Client: Which surface of the target does this nanobody cover? The target is a DUF7683 domain-containing protein from an uncultured Campylobacterales bacterium, possibly just one domain of it.

Target sequence: MIERYIDLFYKDDEKYNDLIVKQVKLPEVSTKELLEIFNTDDDDPDIIFVYKITVDQILEFKKHIDIDIDIDIDIDIYEYFLSCSSTE

Starting nanobody: QVQLVESGGGLVQAGGSLRLSCAASGSTSSRNMMGWYRQAPGKERELVAAIYSPTGSTYYADSVKGRFTISRDNAKNTVYLQMNSLKPEDTAVYYCAAFDPYYRPFYWGQGTQVTVSS

Predicted structure:
């Protein structure tokens, strides 16, 4: 089973040993829905790898899923990544 | 620029084990995802296992779940693939890969041959 997240990291994170600030769990979405909004690599058709994403993409995703996800938007503080984890 | 060097391949009987290693050198991001692909003759390259450094999260292809284990030694910047209960269908060239979420392309190793005899 694949769970999807938006990971937040501090910009310029040498100081914080590149630790994740927060993982925001996304509702269940299809790979097709993810492909419509996020740039992904053609060699990664199931979107298993981690991708740097933009605030515009996050806002478009929020409109697409019609569910309010609680995510801090501040491009001066954070960088955002689409990630996943695989569970049994 | 990242350089990846695989080792640990070889010939093994079915049911046996091998441990592959991939040492990364050069400019690496701690946010990289690293993993193993394999390609058998006449088949497409497939993702076998991957590990995401910041969380330690892992991915496995269904064909290897319960048999293969990916791990990473961050101090050595080295990724391992422990392959147990090997089957003839696991025979392939195994490639280490790294993916920088900021930048493309993929970085690939040279590949190491794994041959599983019956």
């Amino acid at each position: 089973m694949i769970e999807r997240y938006i990971d937040l990291f501090y910009k310029d994170d040498e100081k914080y040993n590149d630790l994740i600030v927060k993982q925001v769990k996304l509702p269940e979405v299809s790979t097709k829905e993810l492909l419509e909004i996020f740039n992904t690599d053609d060699d990664d058709p199931d979107i298993i790898f981690v991708y740097k994403i933009t605030v515009d993409q996050i806002l478009e995703f929020k409109k697409h899923i019609d569910i309010d996800i609680d995510i801090d938007i501040d491009i001066d503080i954070y960088e955002y990544f689409l990630s996943c984890s695989s569970t049994e | 620029q990242v350089q990846l060097v695989e080792s640990g391949g070889g010939l093994v009987q079915a049911g046996g084990s091998l441990r592959l290693s991939c040492a990364a050198s050069g400019s690496t991001s701690s946010r990289n995802m690293m993993g193993w692909y394999r390609q058998a003759p006449g088949k497409e390259r497939e993702l076998v296992a991957a590990i995401y450094s910041p969380t330690g999260s892992t991915y496995y292809a269904d064909s290897v779940k319960g048999r293969f284990t990916i791990s990473r030694d961050n101090a050595k910047n080295t990724v391992y693939l422990q392959m147990n209960s090997l089957k003839p269908e696991d025979t392939a060239v195994y490639y280490c890969a790294a993916f920088d979420p900021y930048y493309r392309p993929f970085y690939w190793g040279q590949g190491t041959q794994v041959t599983v005899s019956s």

Consultant: It covers a strand surface that includes the target's Phe9 and Phe81, and an adjoining hydrophobic loop from Ile48 to Tyr51, with acidic residues around the edges. Numbering is sequential along each chain, with no antibody scheme. All structures here are computed models, and the outcomes are predictions from them, not measurements. Each variant is compared with the template, the best design so far.

Client: What do p.Arg31Tyr in CDR1, p.Ser57Thr in CDR2 and p.Arg104Tyr in CDR3 do together?

Consultant: The variant scores far below the template and has no reliable pose. The binder's Arg31 normally forms salt bridges with target Asp13, Asp18 and Glu79 and lies against Phe9 and Phe81. Tyrosine lacks the charge, a plausible cost, though the replacements at Ser57, by target Ser85, and at the peripheral Arg104 may contribute.

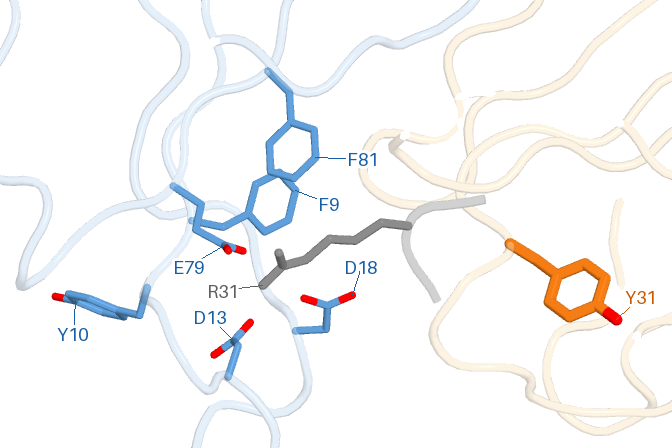
p.Arg31Tyr is overlaid on the template's pose near target Phe9, Asp18 and Glu79, with the old side chain gray, the new one orange and target residues blue. Here and below, any dashes link polar atoms that lie close in one sampled model; the text counts only contacts that most of the models share.

Client: What about p.Ser30Arg and p.Arg31Lys, with p.Pro101Leu in CDR3?

Consultant: Predicted binding is much weaker, and the docking is uncertain. In the template, Ser30 hydrogen-bonds to target Asp18, while Pro101 rests on target Val50, Tyr51 and Phe81. Lysine keeps the charge at 31, so either charge alone is insufficient or the other replacements do the damage.

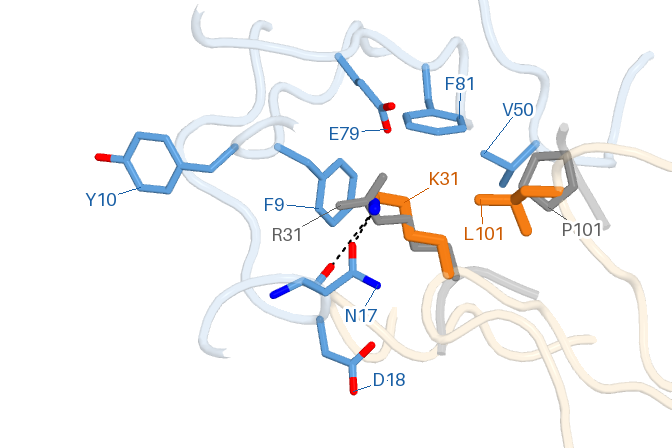
p.Arg31Lys and p.Pro101Leu are shown with target Phe9, Asp18, Val50, Glu79 and Phe81.

Client: And p.Arg31Tyr paired with p.Tyr102Phe in CDR3?

Consultant: That pair is expected to reduce affinity, with no dependable placement. The binder's Tyr102 lies against target Lys52 and Phe81 and hydrogen-bonds to Glu79. Phenylalanine has no hydroxyl, so both replacements remove a polar partner of target Glu79, which may explain the drop.

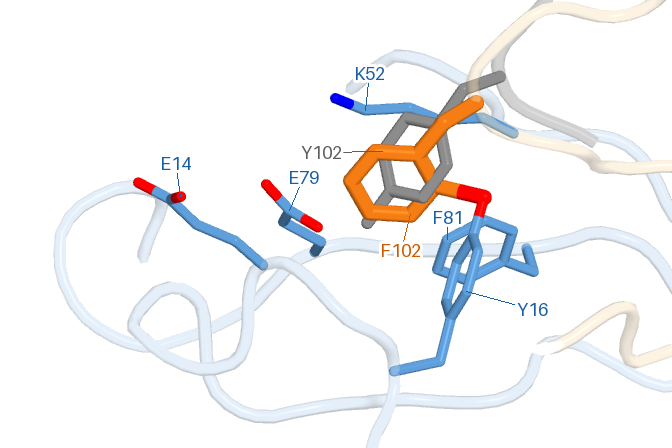
p.Tyr102Phe appears beside target Lys52, Glu79 and Phe81.

Client: How do p.Tyr52Lys in CDR2 and p.Phe99Leu in CDR3 fare?

Consultant: They score below the template, and the model settles on no clear pose. The binder's Tyr52 covers target Val50, and its Phe99 meets target Asp41, Phe49 and Tyr51. A charge beside the hydrophobic loop could be costly, but the two effects cannot be separated.

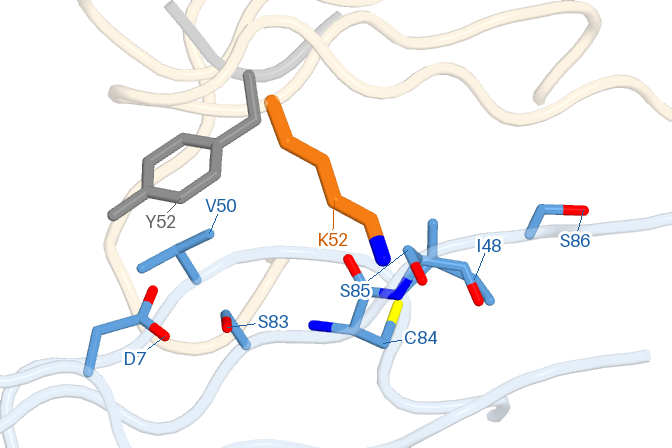
p.Tyr52Lys is superimposed on the template's pose near target Asp7, Val50 and Ser83.

Client: What does p.Pro54Glu in CDR2 do alone?

Consultant: Predicted binding is weaker, without a trustworthy pose. The binder's Pro54 sits against target Phe9. Glutamate probably suits that ring poorly, brings negative charge to an already acidic target and gives up proline's rigidity.

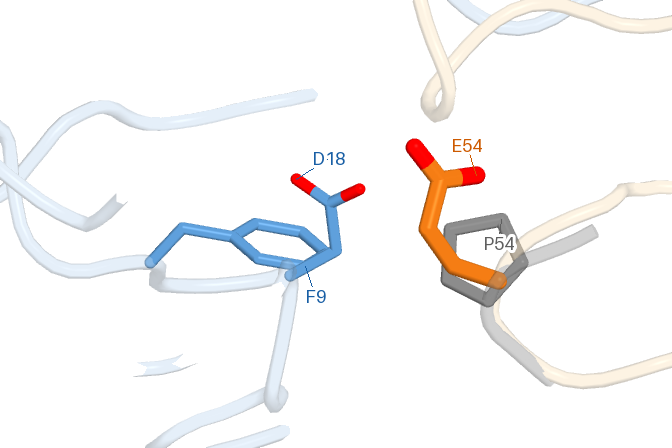
p.Pro54Glu is drawn with target Phe9 and Asp18.

Client: Suppose p.Pro101Leu is combined with p.Arg104Tyr?

Consultant: The variant falls far below the template and cannot be placed reliably. The binder's Arg104 only grazes target Thr40 and Asp41, whereas Pro101 fits against the target's aromatic rings and makes a backbone hydrogen bond with Lys52. Losing proline is my likelier suspect, though neither replacement is isolated.

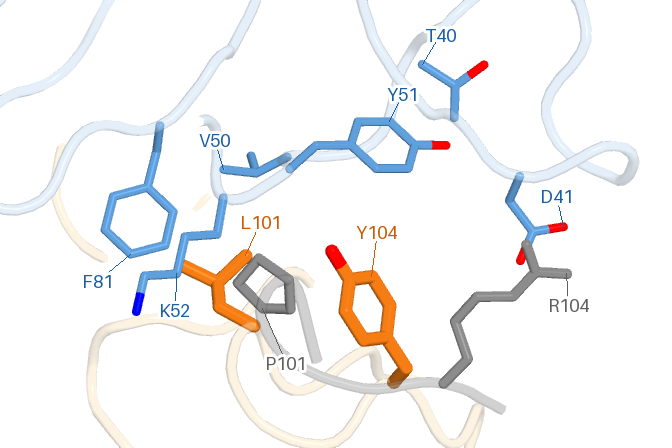
p.Pro101Leu and p.Arg104Tyr are shown near target Asp41, Tyr51, Lys52 and Phe81.

Client: What about p.Ser57Asn with p.Arg104Asn?

Consultant: These are expected to enhance affinity, and both enter the template. Asn57 still contacts target Ser85, and Asn104 brushes target Asp41 and Tyr51. Elsewhere, the binder's Ala50 reaches target Phe49, and Arg31 trades target Asp18 for a hydrogen bond to the Asn17 backbone. Small polar amides may suit these edges, but the contacts offer no clear cause.

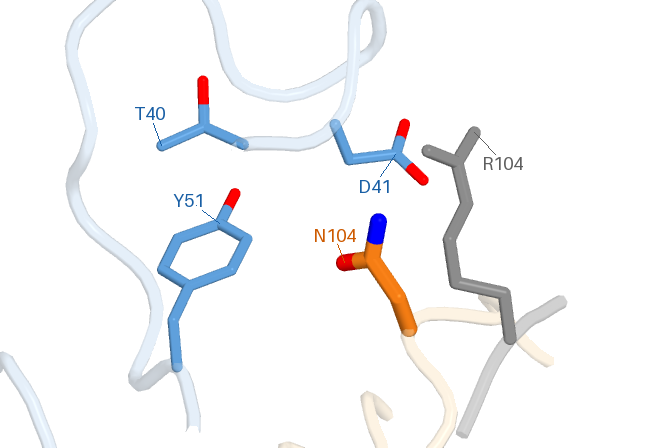
p.Arg104Asn is pictured with target Thr40, Asp41 and Tyr51.

Client: And p.Pro105Thr in CDR3?

Consultant: It scores above the template and is carried forward. Neither residue has a lasting contact with the target, although the binder's Arg31 picks up salt bridges to target Asp13 and Asp18. I infer an indirect effect, perhaps a CDR3 that settles more easily without this proline.

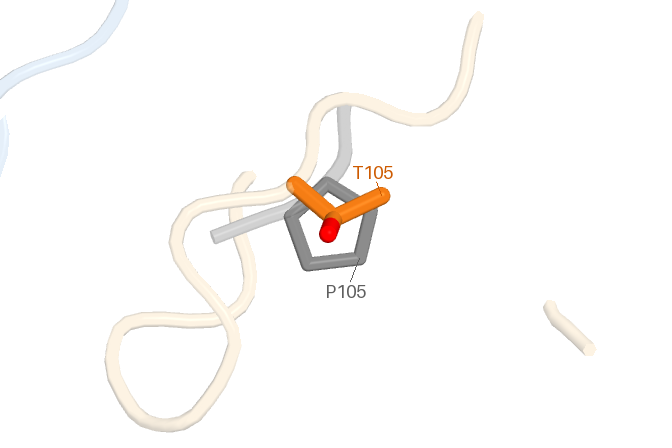
p.Pro105Thr is shown with no target residue near enough to draw.

Client: What happens with p.Phe99Tyr and p.Pro101Ala?

Consultant: Predicted binding is far weaker. Tyr99 keeps target Phe49 and Tyr51 but loses Asp41. Ala101 retains only target Phe81, giving up Tyr51 and the backbone bond to Lys52. Proline's ring may both fill this spot and shape the loop, though the added hydroxyl at 99 could also hurt.

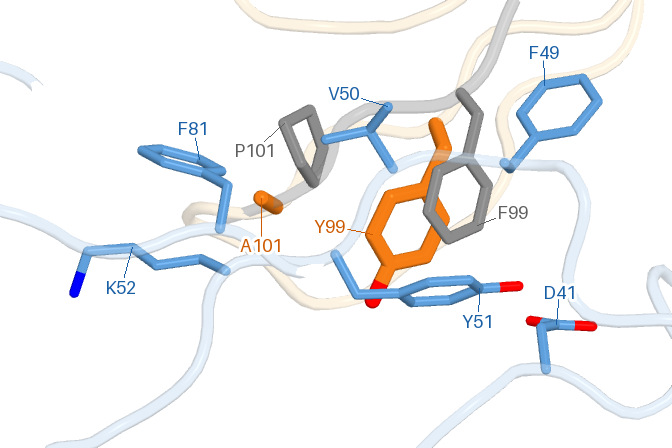
p.Phe99Tyr and p.Pro101Ala appear with target Asp41, Phe49, Tyr51, Lys52 and Phe81.

Client: How about p.Met33Ile in CDR1 and p.Ala50Leu in CDR2?

Consultant: Expect a large reduction in affinity. The binder's Met33 spans target Ile48, Phe49 and Val50, while Ile33 reaches only Val50. Leu50 adds contact with target Ile48, but framework Leu47 loses target Phe49, and framework Tyr37 loses its bond to the target's Asp43 backbone. The extra bulk may push the loop away from the framework.

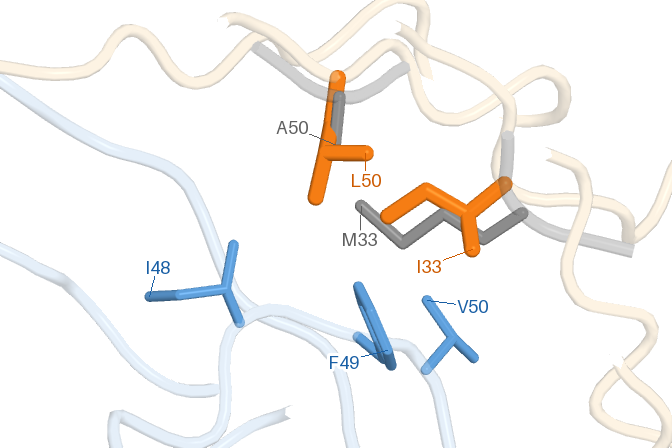
p.Met33Ile and p.Ala50Leu are displayed against target Ile48, Phe49 and Val50.

Client: And p.Ala50Lys by itself?

Consultant: It scores far below the template. Lys50 touches target Ile48 and Phe49 and even hydrogen-bonds to the Ile48 backbone, but the binder's Arg31 loses its salt bridges to target Asp13 and Asp18. Together with the leucine variant, this suggests that position 50 has little room, whatever contacts a longer side chain adds.

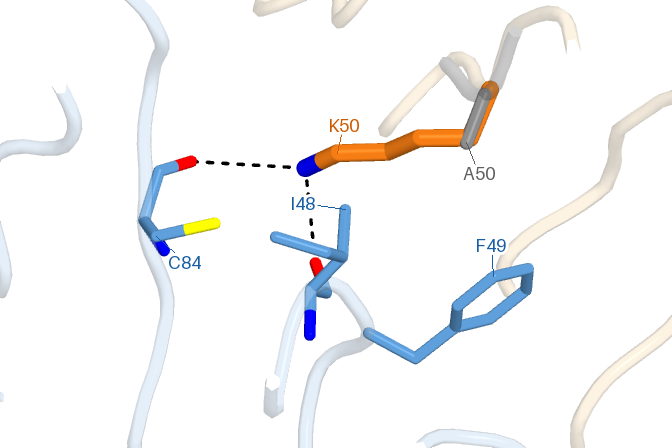
p.Ala50Lys is shown beside target Ile48, Phe49 and Cys84.

Client: What do p.Arg31Ile and p.Tyr52Phe give?

Consultant: Much weaker predicted binding. Ile31 has only a backbone hydrogen bond to target Tyr16, with arginine's salt bridges and packing gone, and the binder's Ser30 lets go of target Asp18. Phe52 keeps target Val50 and adds Phe9, so losing arginine seems the greater cost, although the missing hydroxyl may matter too.

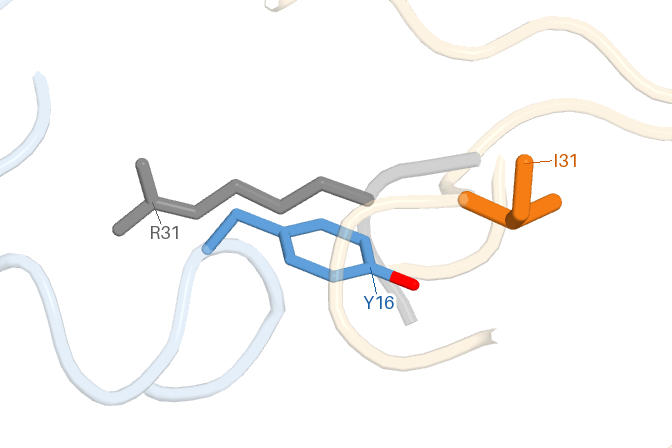
p.Arg31Ile is drawn near target Tyr16, with the earlier binder overlaid on the new pose.

Client: What about p.Pro101Trp and p.Phe106Leu, both in CDR3?

Consultant: This pair is expected to reduce affinity. Trp101 lies on target Lys52 and Phe81 but loses Tyr51 and the backbone bond. Leu106 keeps target Asp41, Asp43 and Phe49 but no longer reaches Asp44. Tryptophan may fit proline's niche poorly, and leucine may cover too little.

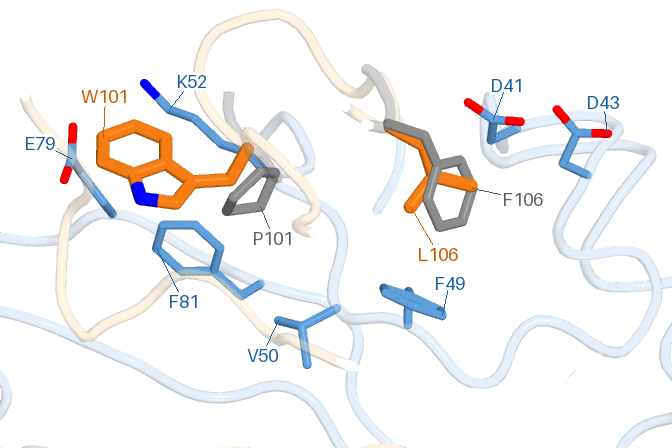
p.Pro101Trp and p.Phe106Leu are seen with target Asp41, Asp43, Phe49, Lys52 and Phe81.

Client: How does p.Met33Thr do with p.Tyr103Arg in CDR3?

Consultant: Predicted binding is stronger, so the template takes both. Thr33 gives up packing against target Ile48 and Val50, but stays on Phe49 and hydrogen-bonds to the Val50 backbone. Position 103 has no persistent contact before or after, though arginine could complement the target's negative charge from a distance. Either might help, and the gain comes despite the binder's Pro101 losing its backbone bond.

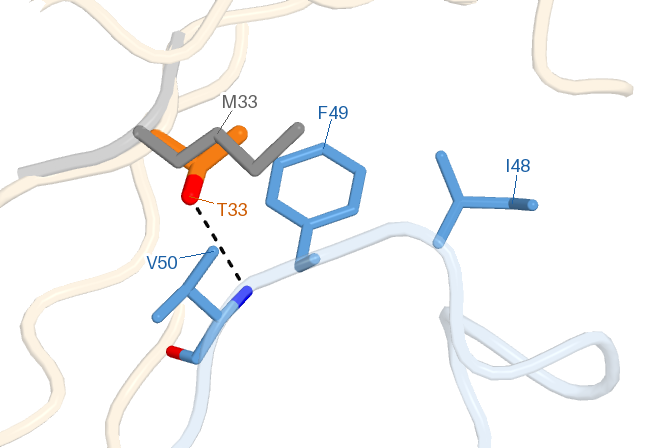
p.Met33Thr is shown against target Ile48, Phe49 and Val50.

Client: And p.Thr33His with p.Thr58Val in CDR2?

Consultant: The variant scores far below the template. His33 keeps the contact with target Phe49 and the bond to the Val50 backbone, and position 58 skims target Ser86 either way. The binder's Asn57 loses a bond to the target's Cys84 backbone, but others appear elsewhere. These contacts do not explain so large a drop.

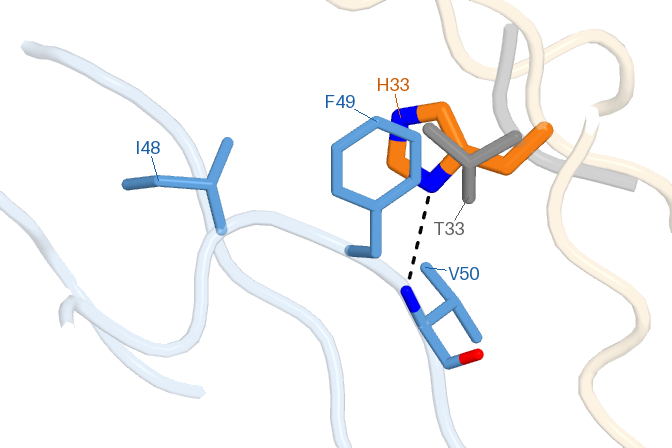
p.Thr33His appears with target Ile48, Phe49 and Val50.

Client: What do p.Thr28Ile and p.Asn32Ser in CDR1 change?

Consultant: Predicted binding is essentially unchanged, and the template stays as it is. Neither position holds a steady contact with the target before or after, which may be why the pair is tolerated.

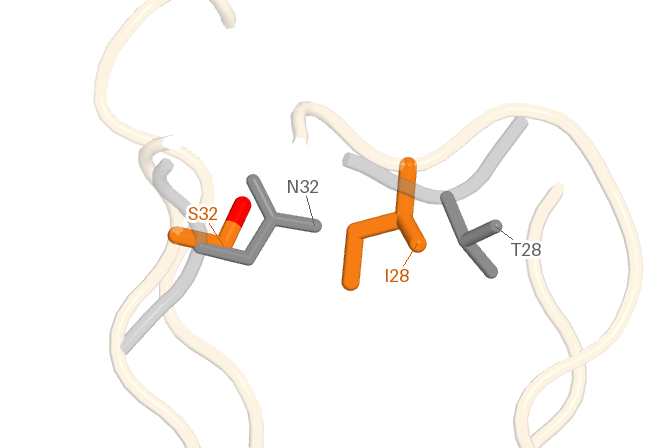
p.Thr28Ile and p.Asn32Ser are pictured with no target residue within drawing range.

Client: What about p.Asn32Ser with p.Ser53Leu in CDR2 and p.Phe99Gly?

Consultant: The combination is expected to enhance affinity and becomes the template. Gly99 barely reaches target Phe49, where phenylalanine also covered Asp41, Val50 and Tyr51. Ser32 brushes target Val50, and position 53 remains out of steady contact. Meanwhile, the binder's Arg31 gains target Phe81 and the Tyr10 backbone, and its Tyr52 bonds to target Asp7. Removing the ring may let the loops reseat, but similar contacts arise in weaker variants, and no single replacement can be credited.

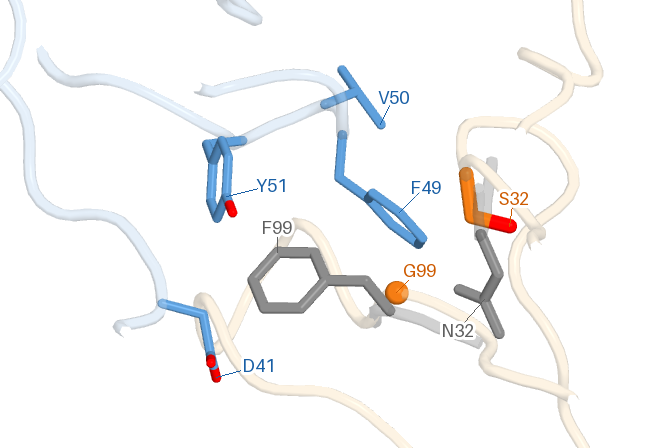
p.Phe99Gly and p.Asn32Ser are drawn with target Asp41, Phe49, Val50 and Tyr51.

Client: Which design is best overall?

Consultant: That last variant, which scores far above the starting nanobody and has a confidently modeled interface. It carries p.Asn32Ser, p.Met33Thr, p.Ser53Leu, p.Ser57Asn, p.Phe99Gly, p.Tyr103Arg, p.Arg104Asn and p.Pro105Thr.

Final sequence: QVQLVESGGGLVQAGGSLRLSCAASGSTSSRSTMGWYRQAPGKERELVAAIYLPTGNTYYADSVKGRFTISRDNAKNTVYLQMNSLKPEDTAVYYCAAGDPYRNTFYWGQGTQVTVSS

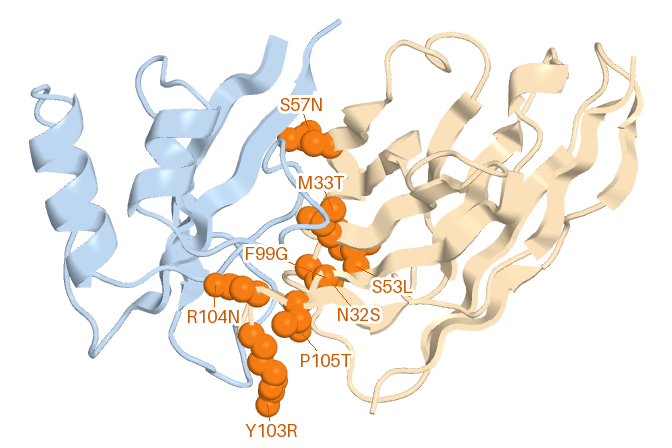
The whole final complex shows the target in pale blue and the binder in pale orange, with side chains that differ from the start as orange spheres.

Client: So what does this target want from a binder?

Consultant: The predictions favor arginine at binder position 31, lying against target Phe9 and Phe81 and pairing with Glu79. They favor Pro54 on target Phe9, Pro101 against target Tyr51 and Phe81, and tyrosines at 52 and 102 that combine packing with hydrogen bonds to target Asp7 and Glu79, respectively.

The target's Ile48 to Val50 stretch is covered by the binder's Tyr37, Leu47, Tyr59 and Phe106, with small side chains favored nearby: Thr33, Ala50 and, in its final combination, Gly99. At the edges, the favored design has asparagines at 57 and 104, framework Arg45 paired with target Asp43, and threonine in place of proline at 105.

The predictions argue against lysine, and probably other bulky residues, at binder position 50, and against glutamate at 54. Every variant replacing Arg31 or Pro101 also scores lower, though always alongside other replacements, so keeping both is the safer choice.